# Designing a minibinder against a bacterial polymerase nucleotidyl transferase domain-containing protein

Target sequence: MKLLEKSNSDRAEKLILNEIKKVVEELVPDSRIVLFGSRARGEATSESDWDILILTDNVTPEFKKKIRAALYEIELEEGIIINSLILTINEWEQGRFYDHPIHERVESEGVVIR

Starting binder: MSFPFFDESDETDQRLRAFHRAIVRDIRARRVTDPEQMLNAINRHFRIYSTADDDPRFAALAPWIAQRLFERLARRAR

Here is the predicted structure of the unmutated complex.
């Protein structure tokens, strides 16, 4: 994975990613946020989905709803599609997602937003 | 103005989000830039996502979503 500051994302993409960062940080201050998929690979068009992984220590269904509601506000305002995967750090590093095909993809191509 | 609080477990909110996403994907897949063609696609999806059970919250909010999407997508196409 690489840091957003060192990525080749254009200015418009960085502005949207900073908006996502602000919204998620307000709800889950200690979360890790990772961009993955075509936008992280530098293969996206302006209309590509925004694939976001959010890792936090405590994830209840109620908390997931709050995070996704806040992300949907950005989807509406910007006319985009945000796909979020919200997991605990344990689920990602040691649990059912460790051997999942998405794990290797995110670890190799992911762009860390915070 | 922001969209009222979205609840992903609510069936109407799920339908509103699906409506939004279908429009974005349709316009994106066809590379639609003409405003009349955009409105046709939006109206097509509005007819698909409207239900016979006359959901009043969907009926109130779906036109607002459609208007926001049209304005944003038409601006980007210029």
């Amino acid at each position: 994975m690489k840091l957003l500051e060192k990525s080749n994302s254009d200015r418009a993409e960085k502005l949207i990613l900073n908006e996502i960062k602000k919204v998620v940080e307000e709800l889950v201050p200690d979360s890790r946020i990772v961009l993955f998929g075509s936008r992280a690979r530098g293969e996206a068009t302006s209309e590509s989905d925004w694939d976001i992984l959010i890792l936090t220590d405590n994830v209840t269904p109620e908390f997931k709803k709050k995070i996704r509601a806040a992300l949907y506000e950005i989807e509406l305002e910007e006319g985009i599609i945000i796909n979020s995967l919200i997991l605990t750090i344990n689920e990602w590093e040691q649990g059912r997602f460790y051997d999942h095909p998405i794990h290797e993809r995110v670890e190799s191509e992911g762009v860390v937003i915070r | 103005m922001s969209f009222p609080f979205f609840d992903e477990s609510d069936e109407t909110d799920q339908r509103l989000r699906a409506f939004h996403r279908a429009i974005v994907r349709d316009i994106r897949a066809r590379r639609v830039t003409d405003p009349e063609q955009m409105l046709n696609a939006i109206n097509r999806h509005f007819r698909i996502y409207s239900t016979a059970d006359d959901d009043p919250r969907f009926a109130a909010l779906a036109p607002w979503i459609a208007q926001r999407l049209f304005e944003r997508l038409a601006r980007r196409a210029r």

All structures and outcomes here were computed, and none was checked by experiment.

## The binder's N-terminal loop

The first mutant combined S2P, F3M and F5P. S2 had no stable contact, F3 lay against the target's Y72 and L76, and F5 against its A69. It ranked better than the start and became the running best. M3 kept only target L76, neither proline engaged the target, and binder R17 lost its salt bridge to target E75. Prolines may have stiffened the loop, but the contacts did not explain the gain.

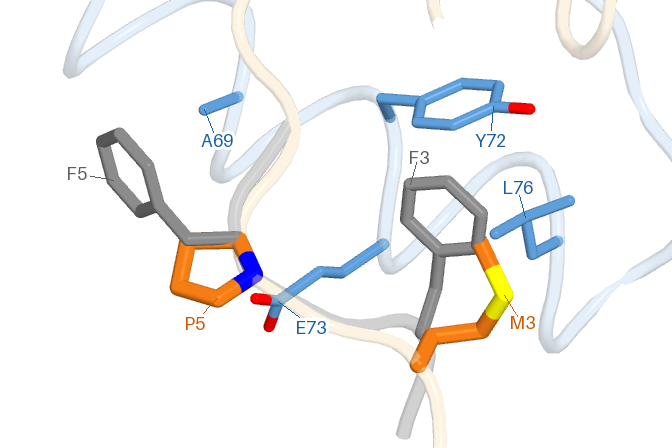
F3M and F5P near target A69, Y72, E73 and L76, with old side chains in gray, new ones in orange and target residues in blue. Dashes in these pictures mark polar contacts in a single prediction; the discussion ignores those that don't recur across predictions.

Next came F6I with I27V. F6 rested on the target's A69 and Y72, while I27, in helix 1, had no regular partner. The pair scored below the running best and was dropped. I6 only grazed target K65 and A69, V27 stayed unengaged, and binder E8 and S9 lost hold of K65. The smaller residue 6 may have loosened the loop.

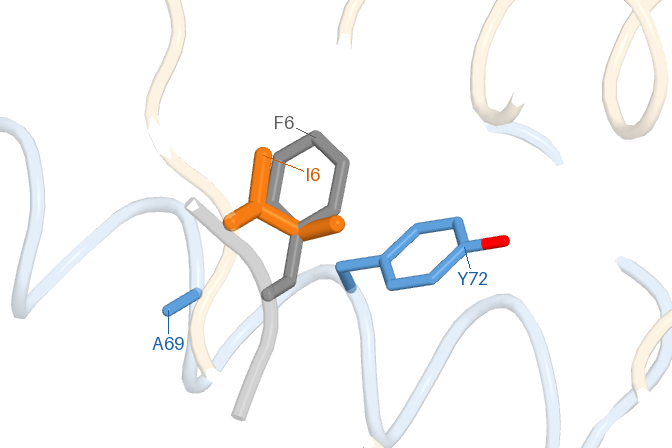
F6I beside target A69 and Y72.

F6I was then tried alone, removing the same ring from target A69 and Y72. It was predicted to be harmful and was not kept. No reliable binding mode emerged, suggesting that the loop, as then arranged, depended on that ring.

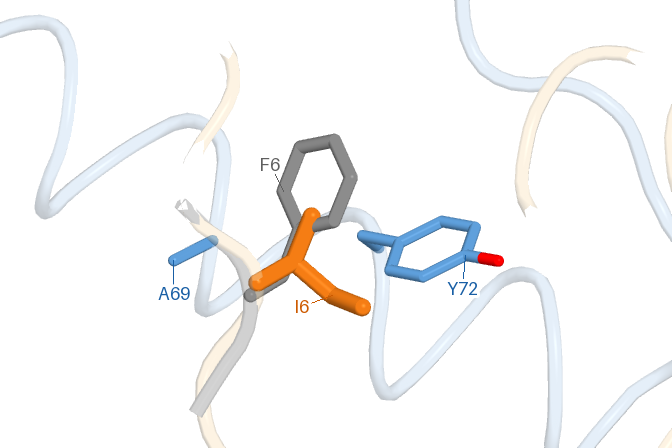
F6I overlaid on the earlier pose, with target A69 and Y72.

## Loop and helix contacts from target K65 to I81

S9K, V24W and L73R went in together. S9 hydrogen-bonded to target K65, V24 sat against target I81, and L73 brushed target G79. This mutant ranked far worse, and could not be placed on the target with confidence. A lysine beside K65 could be repelled and tryptophan could crowd the interface, but neither effect was isolated.

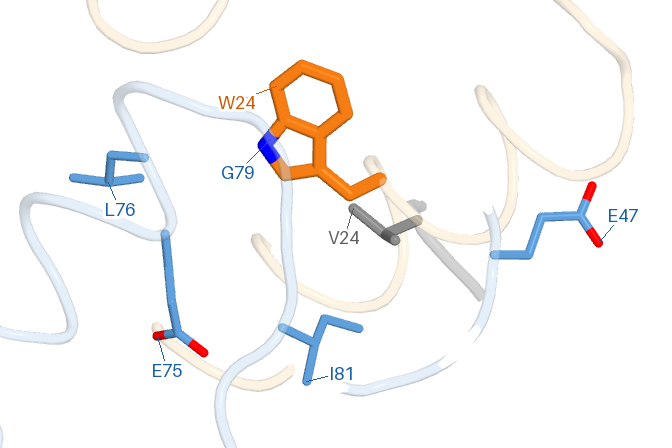
V24W among target E47, E75, L76, G79 and I81.

Another mutant carried F6L, V24N and R68N. F6 covered target A69 and Y72, V24 met target I81, and the binder's R68 lightly touched target L76 and E77. The combination was predicted to be severely damaging. Its position on the target was uncertain, perhaps because it both lost the ring and put a polar amide at a hydrophobic contact.

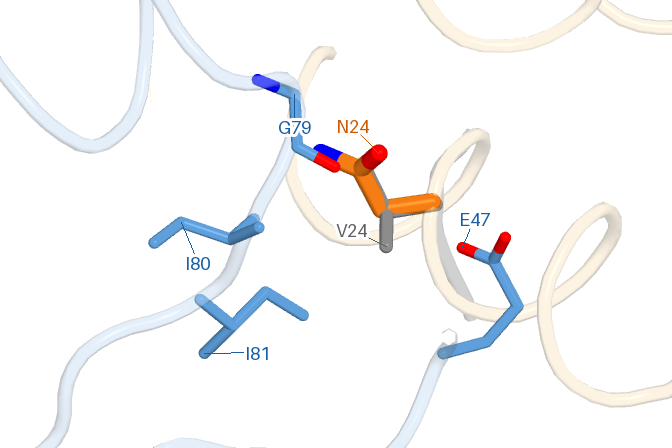
V24N overlaid on the earlier pose, with target E47, G79, I80 and I81.

E8R was paired with R72L. E8 leaned on target K65 and formed a salt bridge with target R68, while binder R72 lay along target E77 and hydrogen-bonded to its backbone. The mutant scored far below the running best, with no dependable docking. Plausibly, E8R brought like charges together and R72L removed a hydrogen-bond donor from an acidic surface.

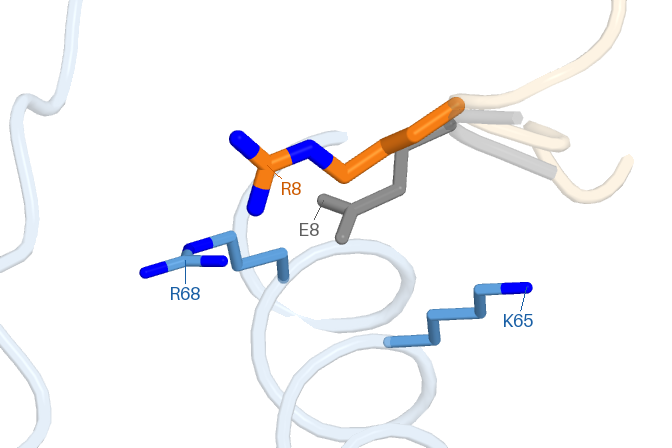
E8R overlaid on the earlier pose, with target K65 and R68.

F6L returned alongside L73A, altering the contact with target A69 and Y72 and the light touch on target G79. This mutant underperformed badly in silico and gave no trustworthy complex. Losing the ring may again have mattered, although shrinking L73 could also have weakened the binder's own packing.

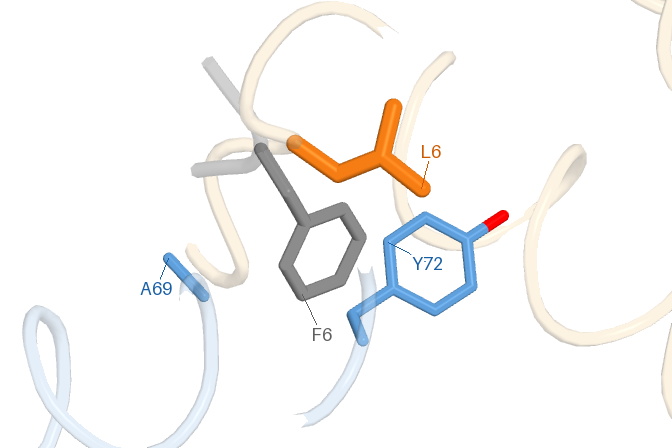
F6L overlaid on the earlier pose, with target A69 and Y72.

E8D shortened the side chain that reached the target's K65 and R68. This substitution alone ranked far worse and left the binding mode unresolved. Since aspartate keeps the charge, glutamate's extra reach probably mattered. The first mutant remained the running best.

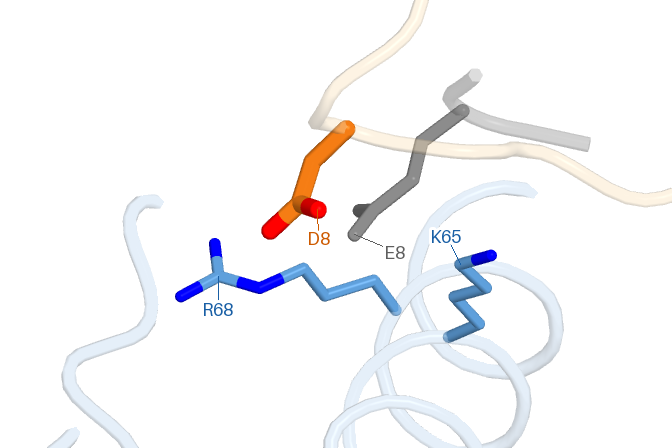
E8D beside target K65 and R68.

## Helices 1 and 3 along target Y72 to G79

H20L was combined with E36R. H20 touched target L76 and hydrogen-bonded to the backbone of target I80, whereas E36, in helix 2, had no lasting contact. The pair was predicted to be advantageous and became the running best. The binder shifted: L20 settled against target Y72 with a backbone hydrogen bond, M3 gained target A69 and Y72, and V24 gained target E75. Meanwhile F6 left target A69, and E8 and S9 left target K65.

Leucine likely suited the aromatic surface. R36 remained unengaged, but could have contributed a longer-range attraction to this acidic region.

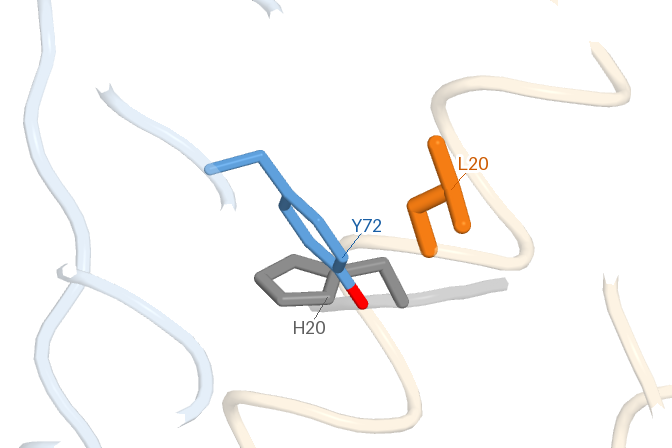
H20L beside target Y72, with the old binder overlaid on the new pose.

P5L and R28N followed. P5 now contacted target K65, and R28 lay against target E47, hydrogen-bonded to its backbone and formed a salt bridge with target D49. The mutant scored far below the running best and was discarded. L5 merely skimmed target K65 and A69, while N28 touched target G79 and bonded to its backbone. Short, neutral asparagine probably could not replace arginine at the acidic loop, though P5L may have shared the blame.

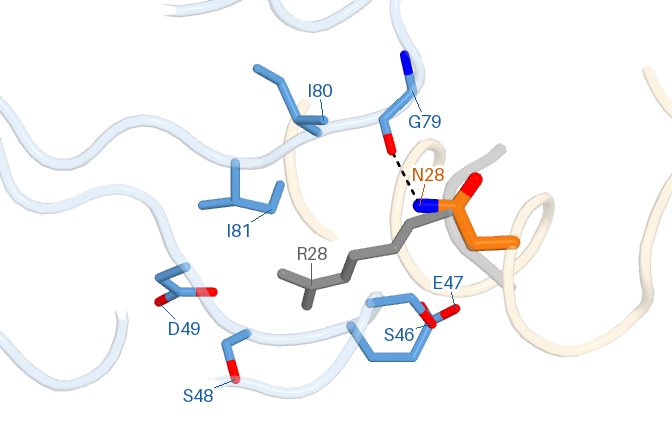
R28N near target E47, D49, G79 and I81.

R75Y replaced a helix 3 arginine that formed a salt bridge with target E77. It was predicted to be very harmful and was rejected. Y75 found no consistent partner, and binder V24 lost target E75 and L76. Some loop contacts returned, but apparently could not make up for the missing charge pair.

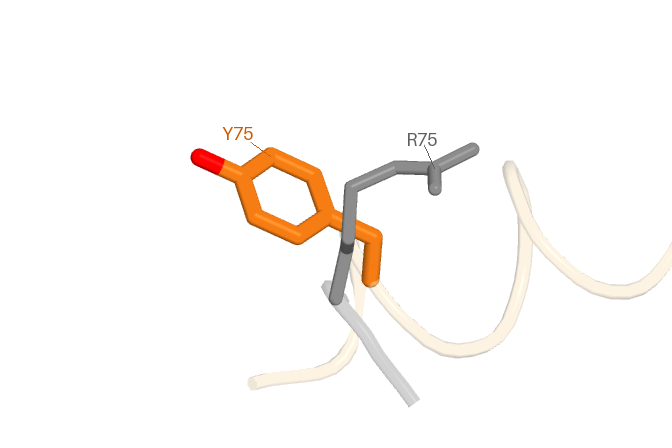
R75Y with the old binder overlaid on the new pose, and no target residue close enough to draw.

## The loop and helix 3 at target K65, Y72 and E77

F6I was tested on the current running best, in which F6 only brushed target K65. It outperformed that design in silico and was carried forward. I6 nestled against target Y72, and binder I65 gained target L76, although binder W64 lost Y72. The shift that came with H20L and E36R had apparently left the ring with little to do, so a previously harmful substitution could now add a contact.

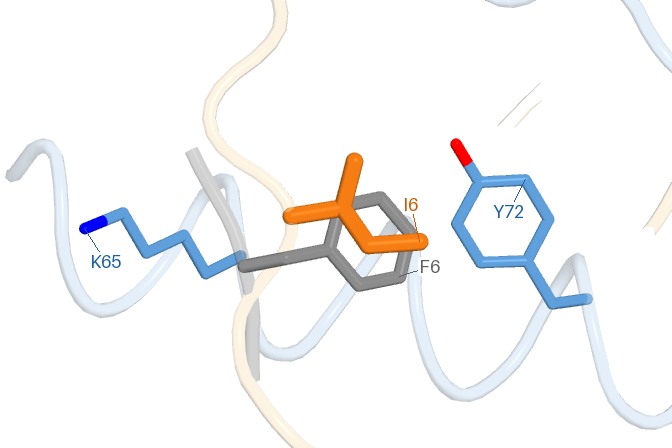
F6I with target K65 and Y72.

D7N came with R72N. D7 was in marginal contact with target K65, and binder R72 lay along target E77 while hydrogen-bonding to the backbones of target L76 and E77. The result ranked far worse and was set aside. In a shifted pose, N7 touched K65 and N72 still touched E77, but only the L76 hydrogen bond survived. Binder V24 and I27 both lost L76. Arginine's reach and charge may have helped hold the helices in place, although D7N also removed a charge.

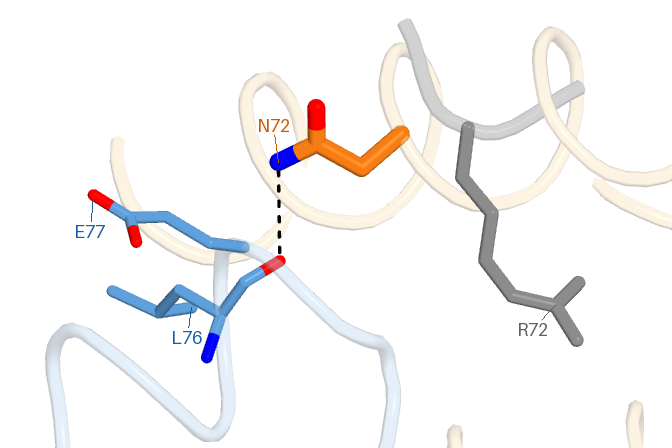
R72N near target L76 and E77, with the old binder overlaid on the new pose.

## The patch around target L76 and the E47 loop

V24Y enlarged a residue surrounded by the target's E75, L76, G79 and I80. On its own, it was predicted to be highly damaging, and no convincing complex formed. The site probably needed a compact hydrophobic residue, which would also fit the earlier tryptophan and asparagine mutants.

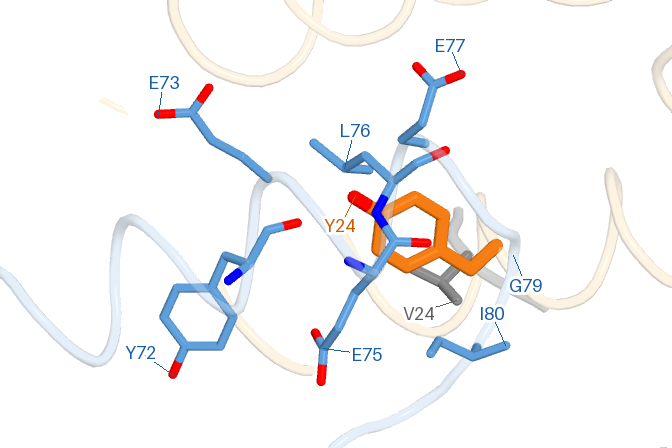
V24Y overlaid on the earlier pose, with target E75, L76, G79 and I80.

R28K and R68K both preserved charge. R28 touched target E47 and hydrogen-bonded to its backbone, while binder R68 touched target L76 and formed a salt bridge with target E73. The mutant scored below the running best and was not retained. K68 kept both interactions, but K28 made only glancing contacts around E47. That pointed to position 28, where arginine's broad guanidinium group may bond better than lysine's amine.

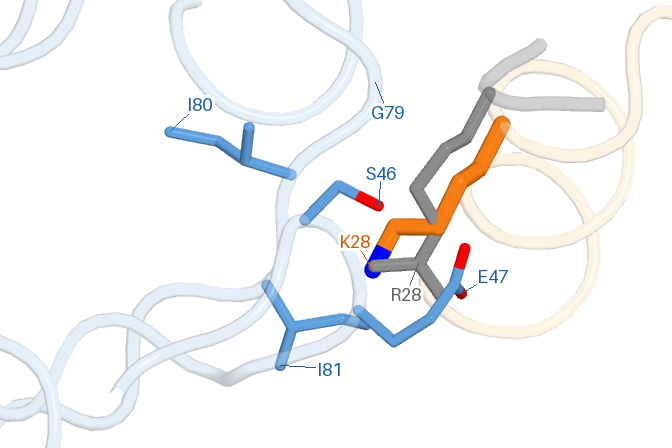
R28K near target S46, E47, G79, I80 and I81.

I27V was tried with R44H. I27 now rested on target L76 and G79, and R44, in helix 2, had no persistent contact. This pair was predicted to be helpful and became the running best. V27 kept only G79, H44 stayed unengaged, and binder P5 gained target K65. Binder R17 took over from R21 in bonding to target E75 and the backbone of I82. A smaller residue 27 may have let helix 1 settle differently in this pose, but neither substitution could be credited separately.

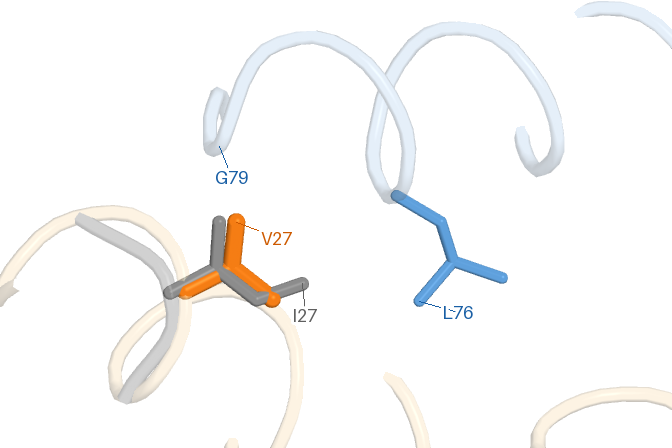
I27V beside target L76 and G79.

D7P and W64F changed a loop residue touching target K65 and a helix 3 residue covering target E73 and L76. The mutant underperformed heavily in silico and was dropped. Neither new residue held onto the target, the binder moved, and M3 and P5 lost their contacts with target A69, Y72 and K65. Phenylalanine may have been too small, or the added proline may have distorted the loop.

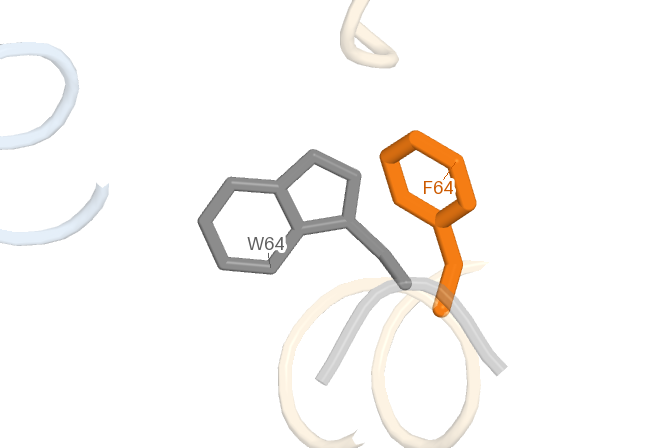
W64F with the old binder overlaid on the new pose, and no target residue close enough to draw.

R28N was combined with R75F. R28 touched target G79 and held target E47 through a salt bridge and a backbone hydrogen bond, while R75 paired with target E77. The mutant ranked far worse and was discarded. N28 scarcely reached G79, and F75 made no stable contact. As in earlier mutants at these positions, losing arginines beside acidic residues was the likely cost.

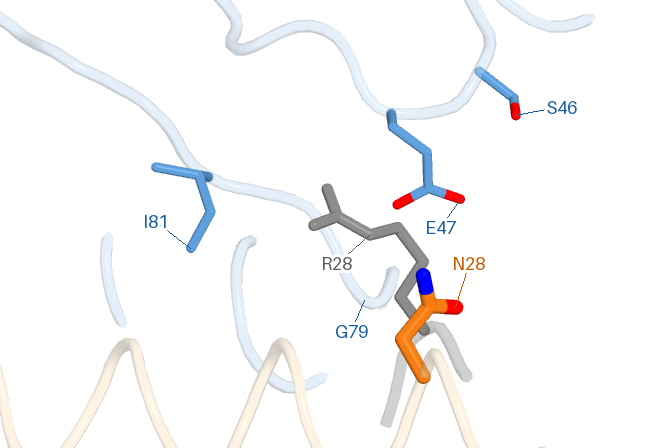
R28N near target S46, E47, G79 and I81.

## The whole interface

The best design carried S2P, F3M, F5P, F6I, H20L, I27V, E36R and R44H. It ranked far better than the start, and its interface was predicted with confidence.

Final binder: MPMPPIDESDETDQRLRAFLRAIVRDVRARRVTDPRQMLNAINHHFRIYSTADDDPRFAALAPWIAQRLFERLARRAR

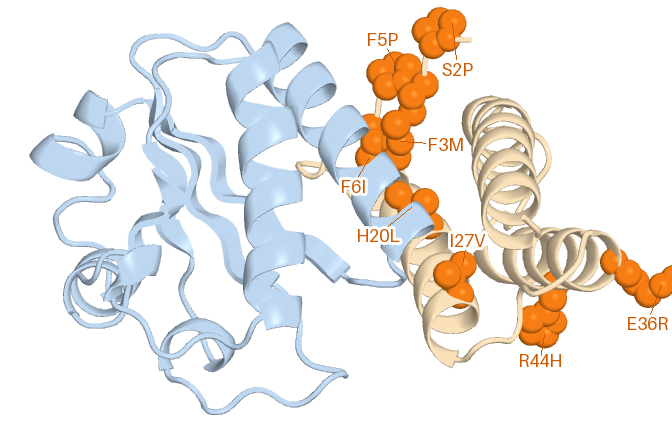
The final complex, with the target in pale blue, the binder in pale orange and side chains that differ from the start as orange spheres.

The predictions favored a hydrophobic center over the target's Y72, L76 and G79. Binder L20 covered Y72 and L76, compact V24 and V27 met G79, and W64, I65 and L69 gathered around L76. In the loop, M3 and I6 also lay against Y72, although isoleucine helped only after the pose had shifted.

Around that center, the predictions favored long, charged side chains. Binder R17 paired with target E75, R28 with target E47, R68 with target E73, and R72, R75 and R76 all engaged target E77. Binder E8 faced target R68, and needed glutamate's length in the earlier pose where it was tested.

The clearest things to avoid, each tested alone, were a bulky aromatic at binder position 24, aspartate at 8 and tyrosine in place of the arginine at 75. Combined mutants also argued, less directly, against replacing binder R28 or R72.